Q: The target is a WXG100 family type VII secretion target from Brachybacterium: MAFKGMNPEEGREVAQGVTEAGSQILELIDGVTQLVNSVEWVGPDYDAYRDEWNSFLSGPVAELVNGLEAKGKELTQHAEEQDVTSNQG

The starting nanobody, numbered sequentially along its chain: QVQLVESGGGLVQAGGSLRLSCAASGSIFILRSYGWYRQAPGKQRELVATISPSGTTDYADSVKGRFTISRDNAKNTVYLQMNSLKPEDTAVYYCRHAPFAFSDYGAYWGQGTQVTVSS

The predicted pose of the binder on its target:
């Protein structure tokens, strides 16, 4: 069967999958952060490591979150556009 | 378990100001989007303002220029500064915590705080 464009329901399901996967990633990062904060390690080397971990969260991880949000919105918008196109035909 | 506790609501005369607070726990604060929503009696809950993990803000047209959302990552707290209040701003204000602002997946809501603006 030749398929043209996107199936809107499938597109929305993928967008939801992005949201669910992103949320699970953030929960895993929460868990690892708790481990980093709870390790028995005292001194300036640990302070530096924890600072770098926090920078990792606020930089690359926060950017990943922004990227996932953008991609999920794009899929949802394409699905809505496809609904309009399919209903006009 | 994510918990959100709103405070700062109350009765204020038109033209006045209030600052709402939402204290968050149970999750990494800096990796979540926060928002303020409000619901007036007999109406549906509506978006007021959002703030992303990167600090990007967005506002409903009805509050632009009067309300400011901000976050304090050190205190795990989100604020809504409400200036030039109008009777139309009377509502229960709810804090929302979610991984993504565009989706209700993983969203948590506070219990709400009443704001009443008298003429």
């Amino acid at each position: 069967m030749a398929f043209k464009g996107m199936n809107p329901e499938e597109g929305r399901e993928v967008a939801q999958g992005v949201t669910e996967a992103g949320s699970q990633i953030l929960e895993l990062i929460d868990g690892v952060t708790q481990l980093v904060n709870s390790v028995e390690w005292v001194g300036p080397d640990y302070d530096a490591y924890r600072d770098e971990w926090n920078s990792f969260l606020s930089g690359p991880v926060a950017e990943l979150v922004n990227g996932l949000e953008a991609k999920g919105k794009e899929l949802t918008q394409h699905a809505e556009e496809q609904d309009v196109t399919s209903n006009q035909g | 378990q994510v918990q959100l506790v709103e405070s700062g609501g109350g009765l204020v005369q038109a033209g006045g100001s209030l600052r709402l607070s939402c204290a968050a726990s149970g999750s990494i604060f800096i990796l979540r989007s926060y928002g303020w929503y409000r619901q007036a009696p007999g109406k549906q809950r509506e978006l007021v303002a959002t703030i992303s993990p990167s600090g990007t803000t967005d506002y409903a047209d009805s509050v632009k220029g009067r309300f400011t959302i901000s976050r304090d990552n050190a205190k795990n707290t989100v604020y809504l500064q409400m200036n030039s209040l109008k009777p139309e701003d009377t509502a229960v204000y709810y804090c929302r915590h979610a991984p993504f602002a565009f989706s209700d997946y993983g969203a948590y809501w506070g219990q709400g705080t009443q704001v009443t603006v008298s003429s």

All structures and outcomes here come from prediction, with no binding measured.

What does F100G do in the nanobody's CDR3?

A: It ranks far lower than the starting design, which remains the incumbent. F100 lies against the target's T19, G22, V65, L68 and E69, spanning two helical stretches. Glycine removes the ring that probably anchors the loop there, and the complex can no longer be modelled reliably.

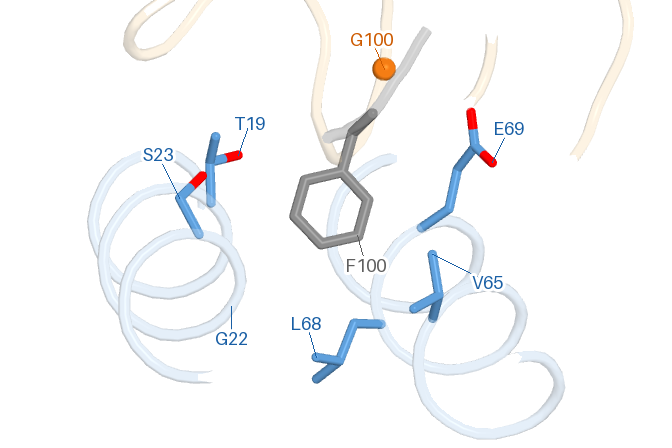
F100G laid onto the earlier pose near target T19, G22, V65, L68 and E69, with the old side chain gray, the new orange and target residues blue. In every panel, a dashed line is a polar contact in that particular model; the text goes by what most predictions agree on, which may be fewer bonds.

Q: And P99G, next door?

A: This candidate also ranks far lower. P99 rests on the target's S23, while the glycine version has no dependable placement. Proline restricts the backbone and glycine frees it, so the edit may loosen the loop that presents F100.

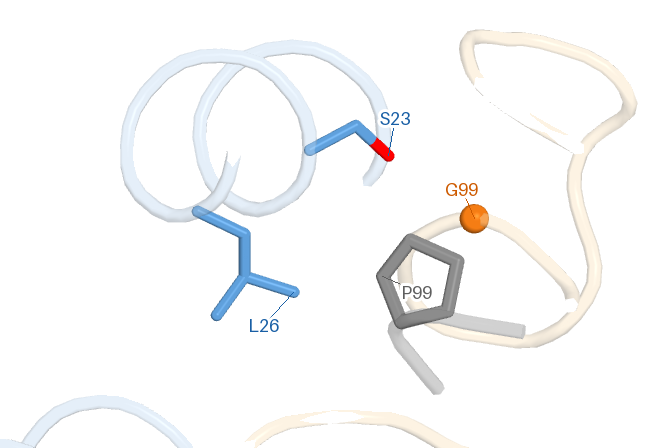
P99G beside target S23 and L26.

Q: How does R32A fare in CDR1?

A: It ranks lower. R32 forms a salt bridge with the target's D30 and leans against L26. Alanine offers neither the charge nor the reach, which plausibly explains why the binding mode becomes uncertain.

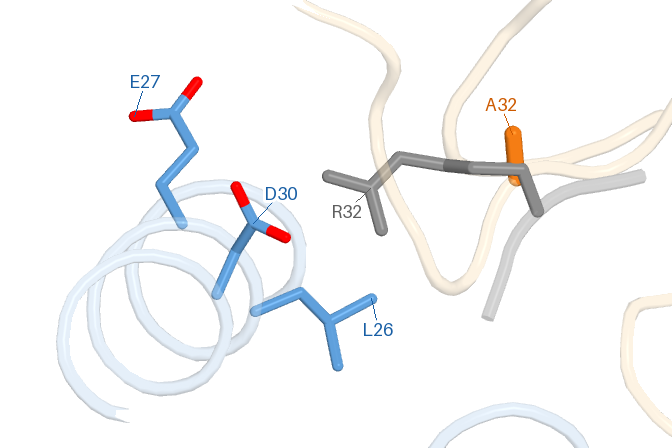
R32A with target L26, E27 and D30.

Q: What about I30K?

A: The candidate ranks below the incumbent. The nanobody's I30 covers the target's L57 and S58, but with lysine the prediction finds no convincing arrangement. A flexible, charged side chain is probably a poor partner for that leucine.

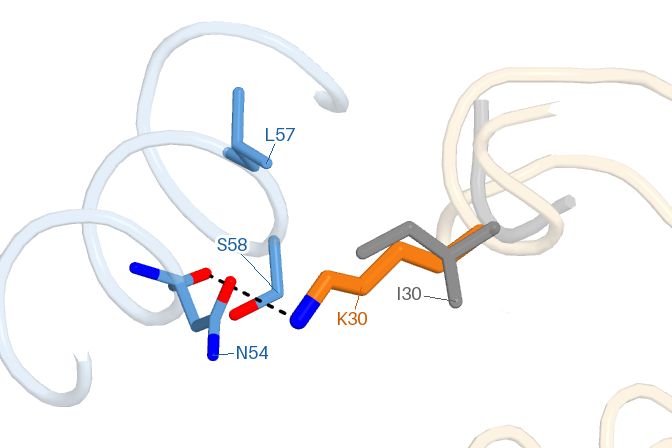
I30K near target N54, L57 and S58.

Q: What happens with S54T in CDR2?

A: It ranks about level, so the incumbent stays. Threonine keeps serine's hydrogen bond to the target's N66 and adds close contact with that residue, while the nanobody's F102 gains a backbone hydrogen bond to target E69. Either small hydroxyl side chain seems to serve.

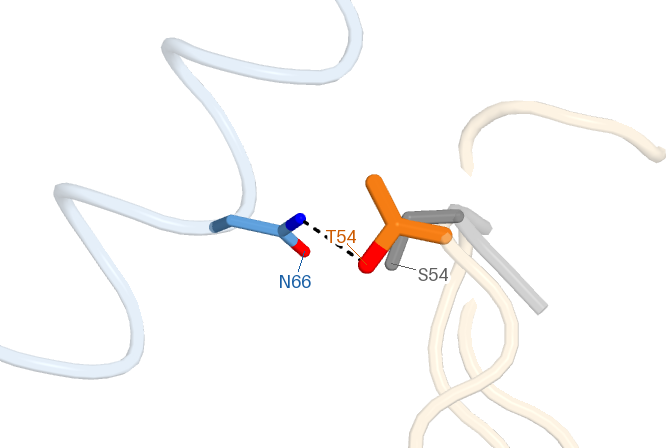
S54T beside target N66.

Q: And S27I, in CDR1?

A: That ranks lower. S27 hydrogen-bonds to the target's D30, and the isoleucine version cannot be placed with confidence. Replacing a hydroxyl with a bulkier hydrocarbon group likely suits an acidic neighbour poorly.

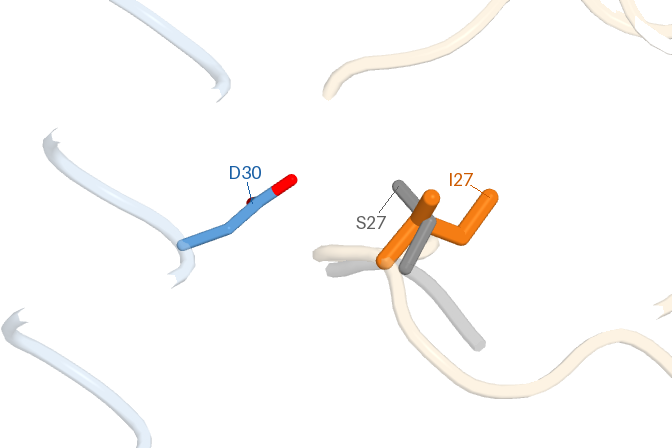
S27I beside target D30.

Q: How does F100A compare?

A: It ranks far lower, again with no reliable complex. Alanine is less flexible than glycine, so a loosened backbone is unlikely to be the whole problem. A methyl group presumably leaves empty much of the space that the ring fills between target G22 and L68.

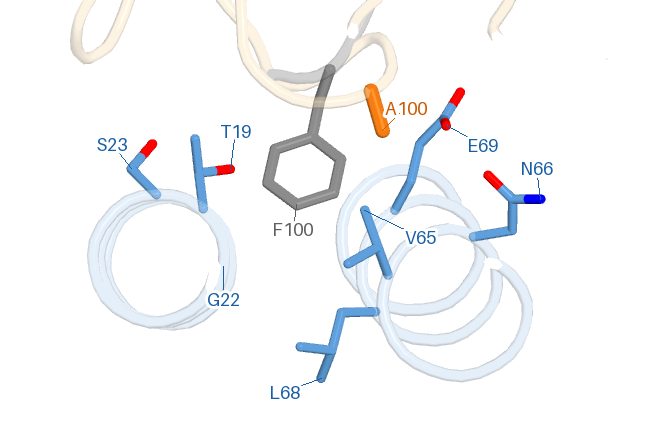
F100A among target T19, G22, V65, L68 and E69.

Q: What does S103L do in CDR3?

A: It ranks below the incumbent. S103 touches the target's T19, and with leucine the docking becomes doubtful. The larger, nonpolar side chain may crowd this polar spot, though the contacts don't establish a cause.

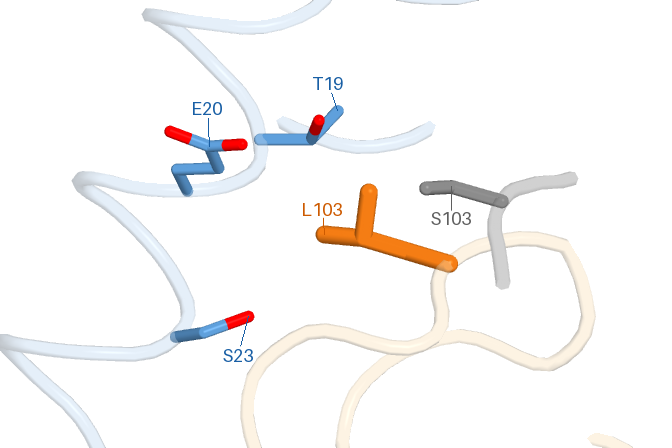
S103L near target T19, E20 and S23.

Q: What about S52T in CDR2?

A: This one ranks higher and becomes the incumbent. S52 has no consistent contact with the target, and threonine only grazes N66. The nanobody's F102 gains a backbone hydrogen bond to target E69, but that also appears with S54T, to no benefit. The contacts leave the gain largely unexplained.

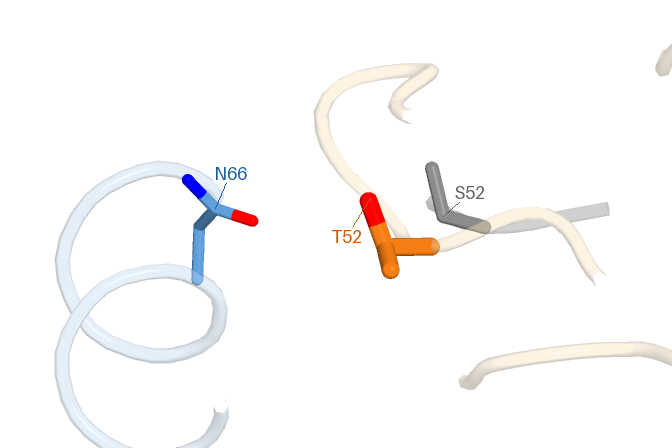
S52T near target N66.

Q: With T52 in place, how does F102W fare in CDR3?

A: Its rank is essentially unchanged, and F102 stays. Like phenylalanine, tryptophan lies along the target's E69, G72 and K73; it also reaches A15 and hydrogen-bonds to E69's backbone. Elsewhere, the nanobody's I28 gains a backbone hydrogen bond to target D30, while P53 loses contact with target V65. The larger ring appears to fit without a net advantage.

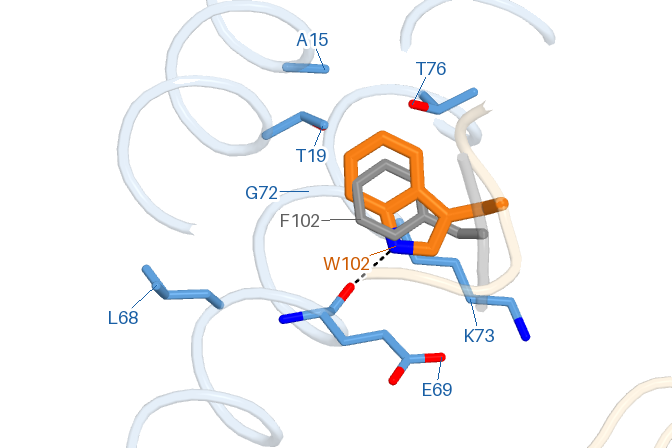
F102W with target A15, E69, G72 and K73.

Q: And F100L?

A: It ranks far lower than the incumbent. Leucine is hydrophobic and fairly large, yet the prediction cannot settle on a placement. F100's fit against target G22, V65 and L68 seems to need more than nonpolar character, perhaps the ring's length and flat shape.

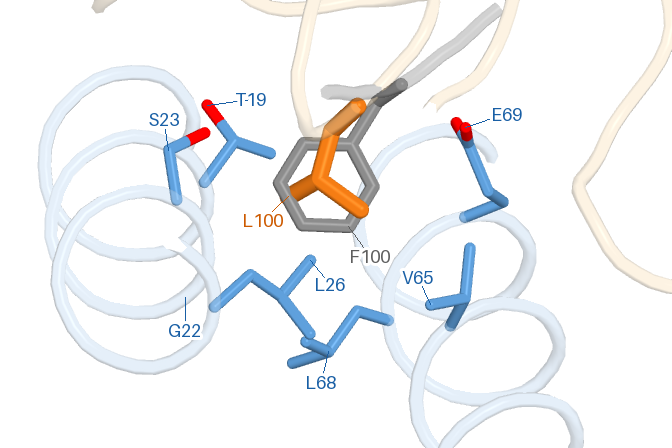
F100L among target G22, V65, L68 and E69.

Q: What about F100V?

A: Valine ranks far lower too, leaving the binding mode unresolved. It is short and branches close to the backbone, so it probably cannot bridge from target T19 across to L68 as phenylalanine does.

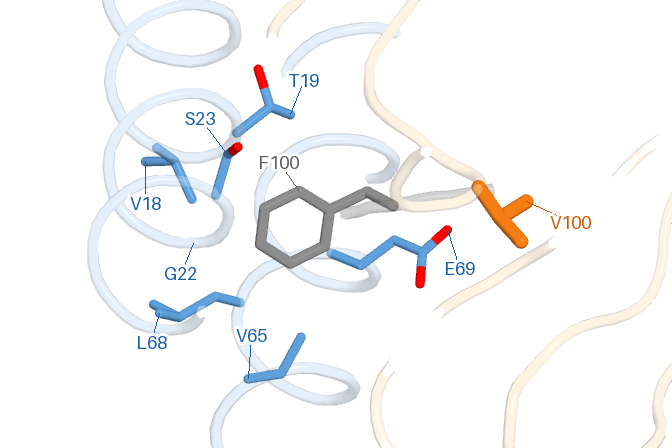
F100V near target T19, G22, V65 and L68.

Q: And F100T?

A: Again the candidate ranks far lower, without a trustworthy complex. Threonine resembles valine in shape, and its hydroxyl evidently cannot replace the ring's contacts with target G22, V65 and L68. The common factor in these edits at 100 appears to be the missing aromatic ring.

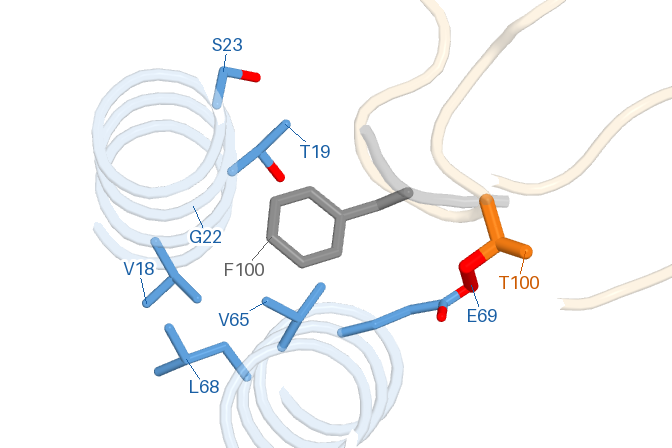
F100T near target G22, V65, L68 and E69.

Q: What does F102Y do?

A: It ranks far higher and takes over as the incumbent, retaining T52. The ring still lies along the target's E69, G72 and K73, but tyrosine also contacts and hydrogen-bonds to T19. The nanobody's T52 now meets target E69, while F100 loses contact with target V65, and S103 and Y105 with target T19. Since tryptophan's extra bulk brings no gain, the likely cause is a hydroxyl positioned to link the two helical stretches.

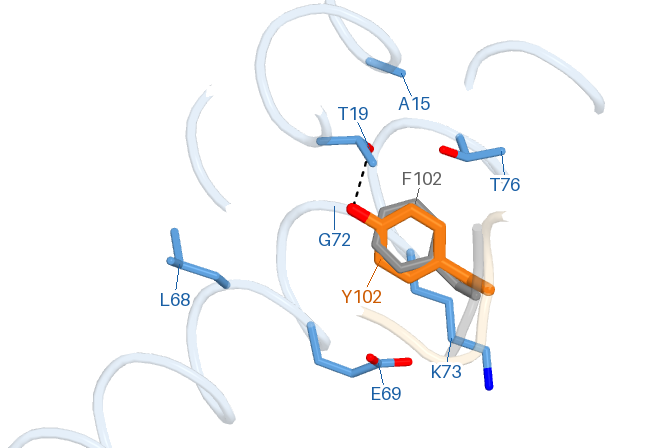
F102Y with target T19, E69, G72 and K73.

Q: How does P53S fare in CDR2?

A: It ranks higher, so S53 joins T52 and Y102 in the incumbent. Proline and serine both only brush the target's V65 and N66, so the contacts don't explain the result. Serine might let the loop settle more comfortably.

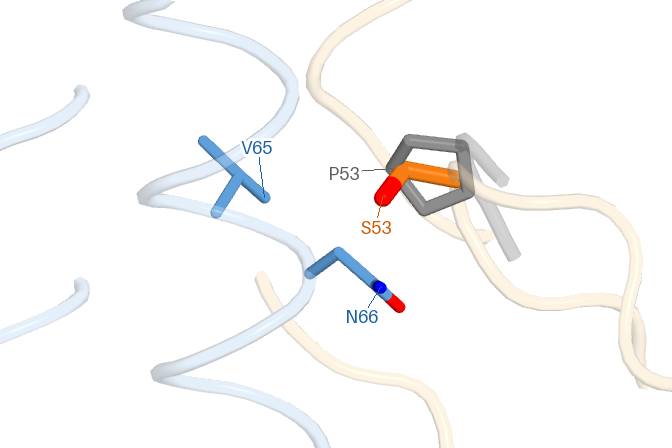
P53S beside target V65 and N66.

Q: What about S33Y in CDR1?

A: The candidate ranks far lower. The nanobody's S33 makes only glancing contact with target E69, and tyrosine leaves the complex poorly defined. There may be no room for a ring so near the CDR2 and CDR3 residues that engage E69.

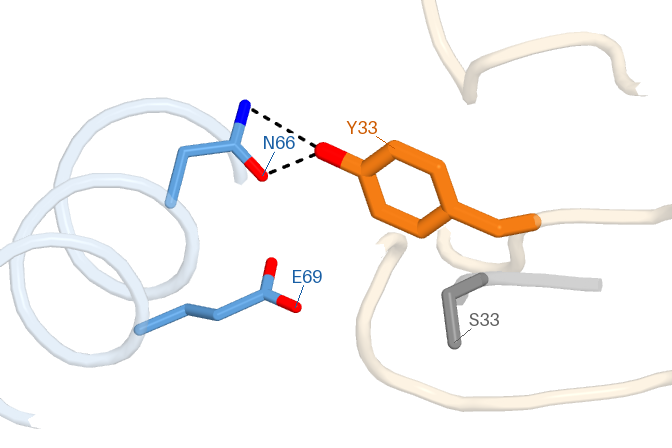
S33Y near target N66 and E69.

Q: And A101R in CDR3?

A: It ranks far below the incumbent. A101's backbone hydrogen bond to target E69 gives way to a salt bridge, but arginine also comes close to the target's positively charged K73. The nanobody's L31, S53 and F100 gain contacts with target L26, N66 and T19 respectively, while L31 loses V65 and S54 loses N66, hydrogen bond included. Repulsion and this rearrangement probably outweigh the salt bridge.

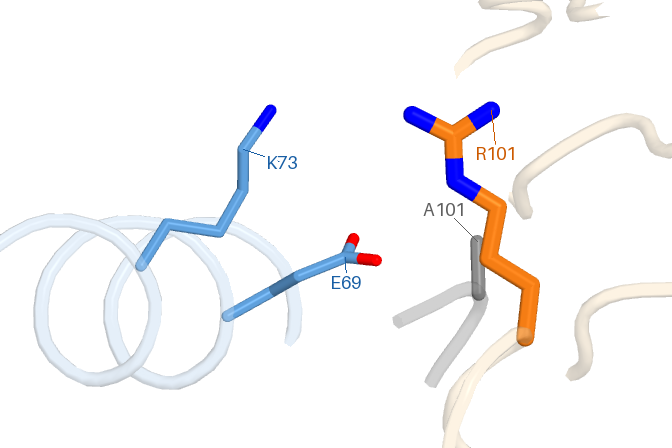
A101R with target E69 and K73.

Q: Which design ranks highest overall?

A: The one carrying S52T+P53S+F102Y, which ranks far higher than the start and has a confidently predicted interface. Its sequence is: QVQLVESGGGLVQAGGSLRLSCAASGSIFILRSYGWYRQAPGKQRELVATITSSGTTDYADSVKGRFTISRDNAKNTVYLQMNSLKPEDTAVYYCRHAPFAYSDYGAYWGQGTQVTVSS

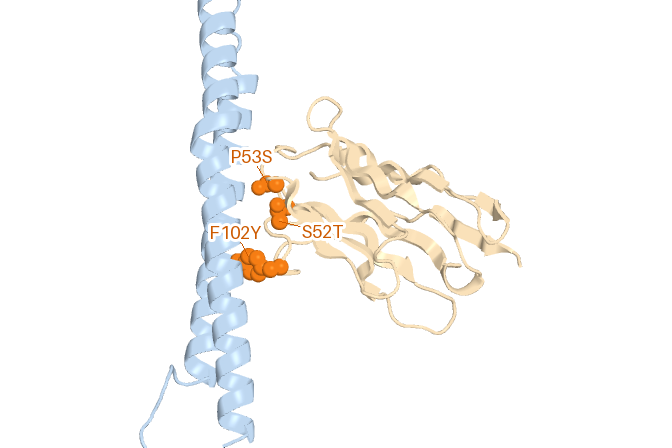
The final complex, with the target pale blue, the nanobody pale orange and side chains that differ from the start as orange spheres.

Q: What does this target want from a binder?

A: In CDR3, the predictions favor phenylalanine at 100 against target G22, L68 and E69, with P99 beside it on target S23. They favor tyrosine at 102, lying along target E69, G72 and K73 and hydrogen-bonding to T19. A101 supplies a backbone hydrogen bond to target E69, and Y105, never varied, covers target T19, E20 and S23.

In CDR1, the modelled interface uses hydrophobic I28, I30 and L31 over the target surface that includes I29, L57, V61 and V65, though only I30 is tested. R32 provides a positive partner for target D30. In CDR2, the predictions favor threonine at 52, serine at 53, and serine or threonine at 54 to bond with target N66.

They disfavor smaller, nonaromatic residues at 100, glycine at 99, alanine at 32, lysine at 30 and arginine at 101 near target K73. Bulky replacements for the nanobody's serines at 27, 33 and 103 also rank lower.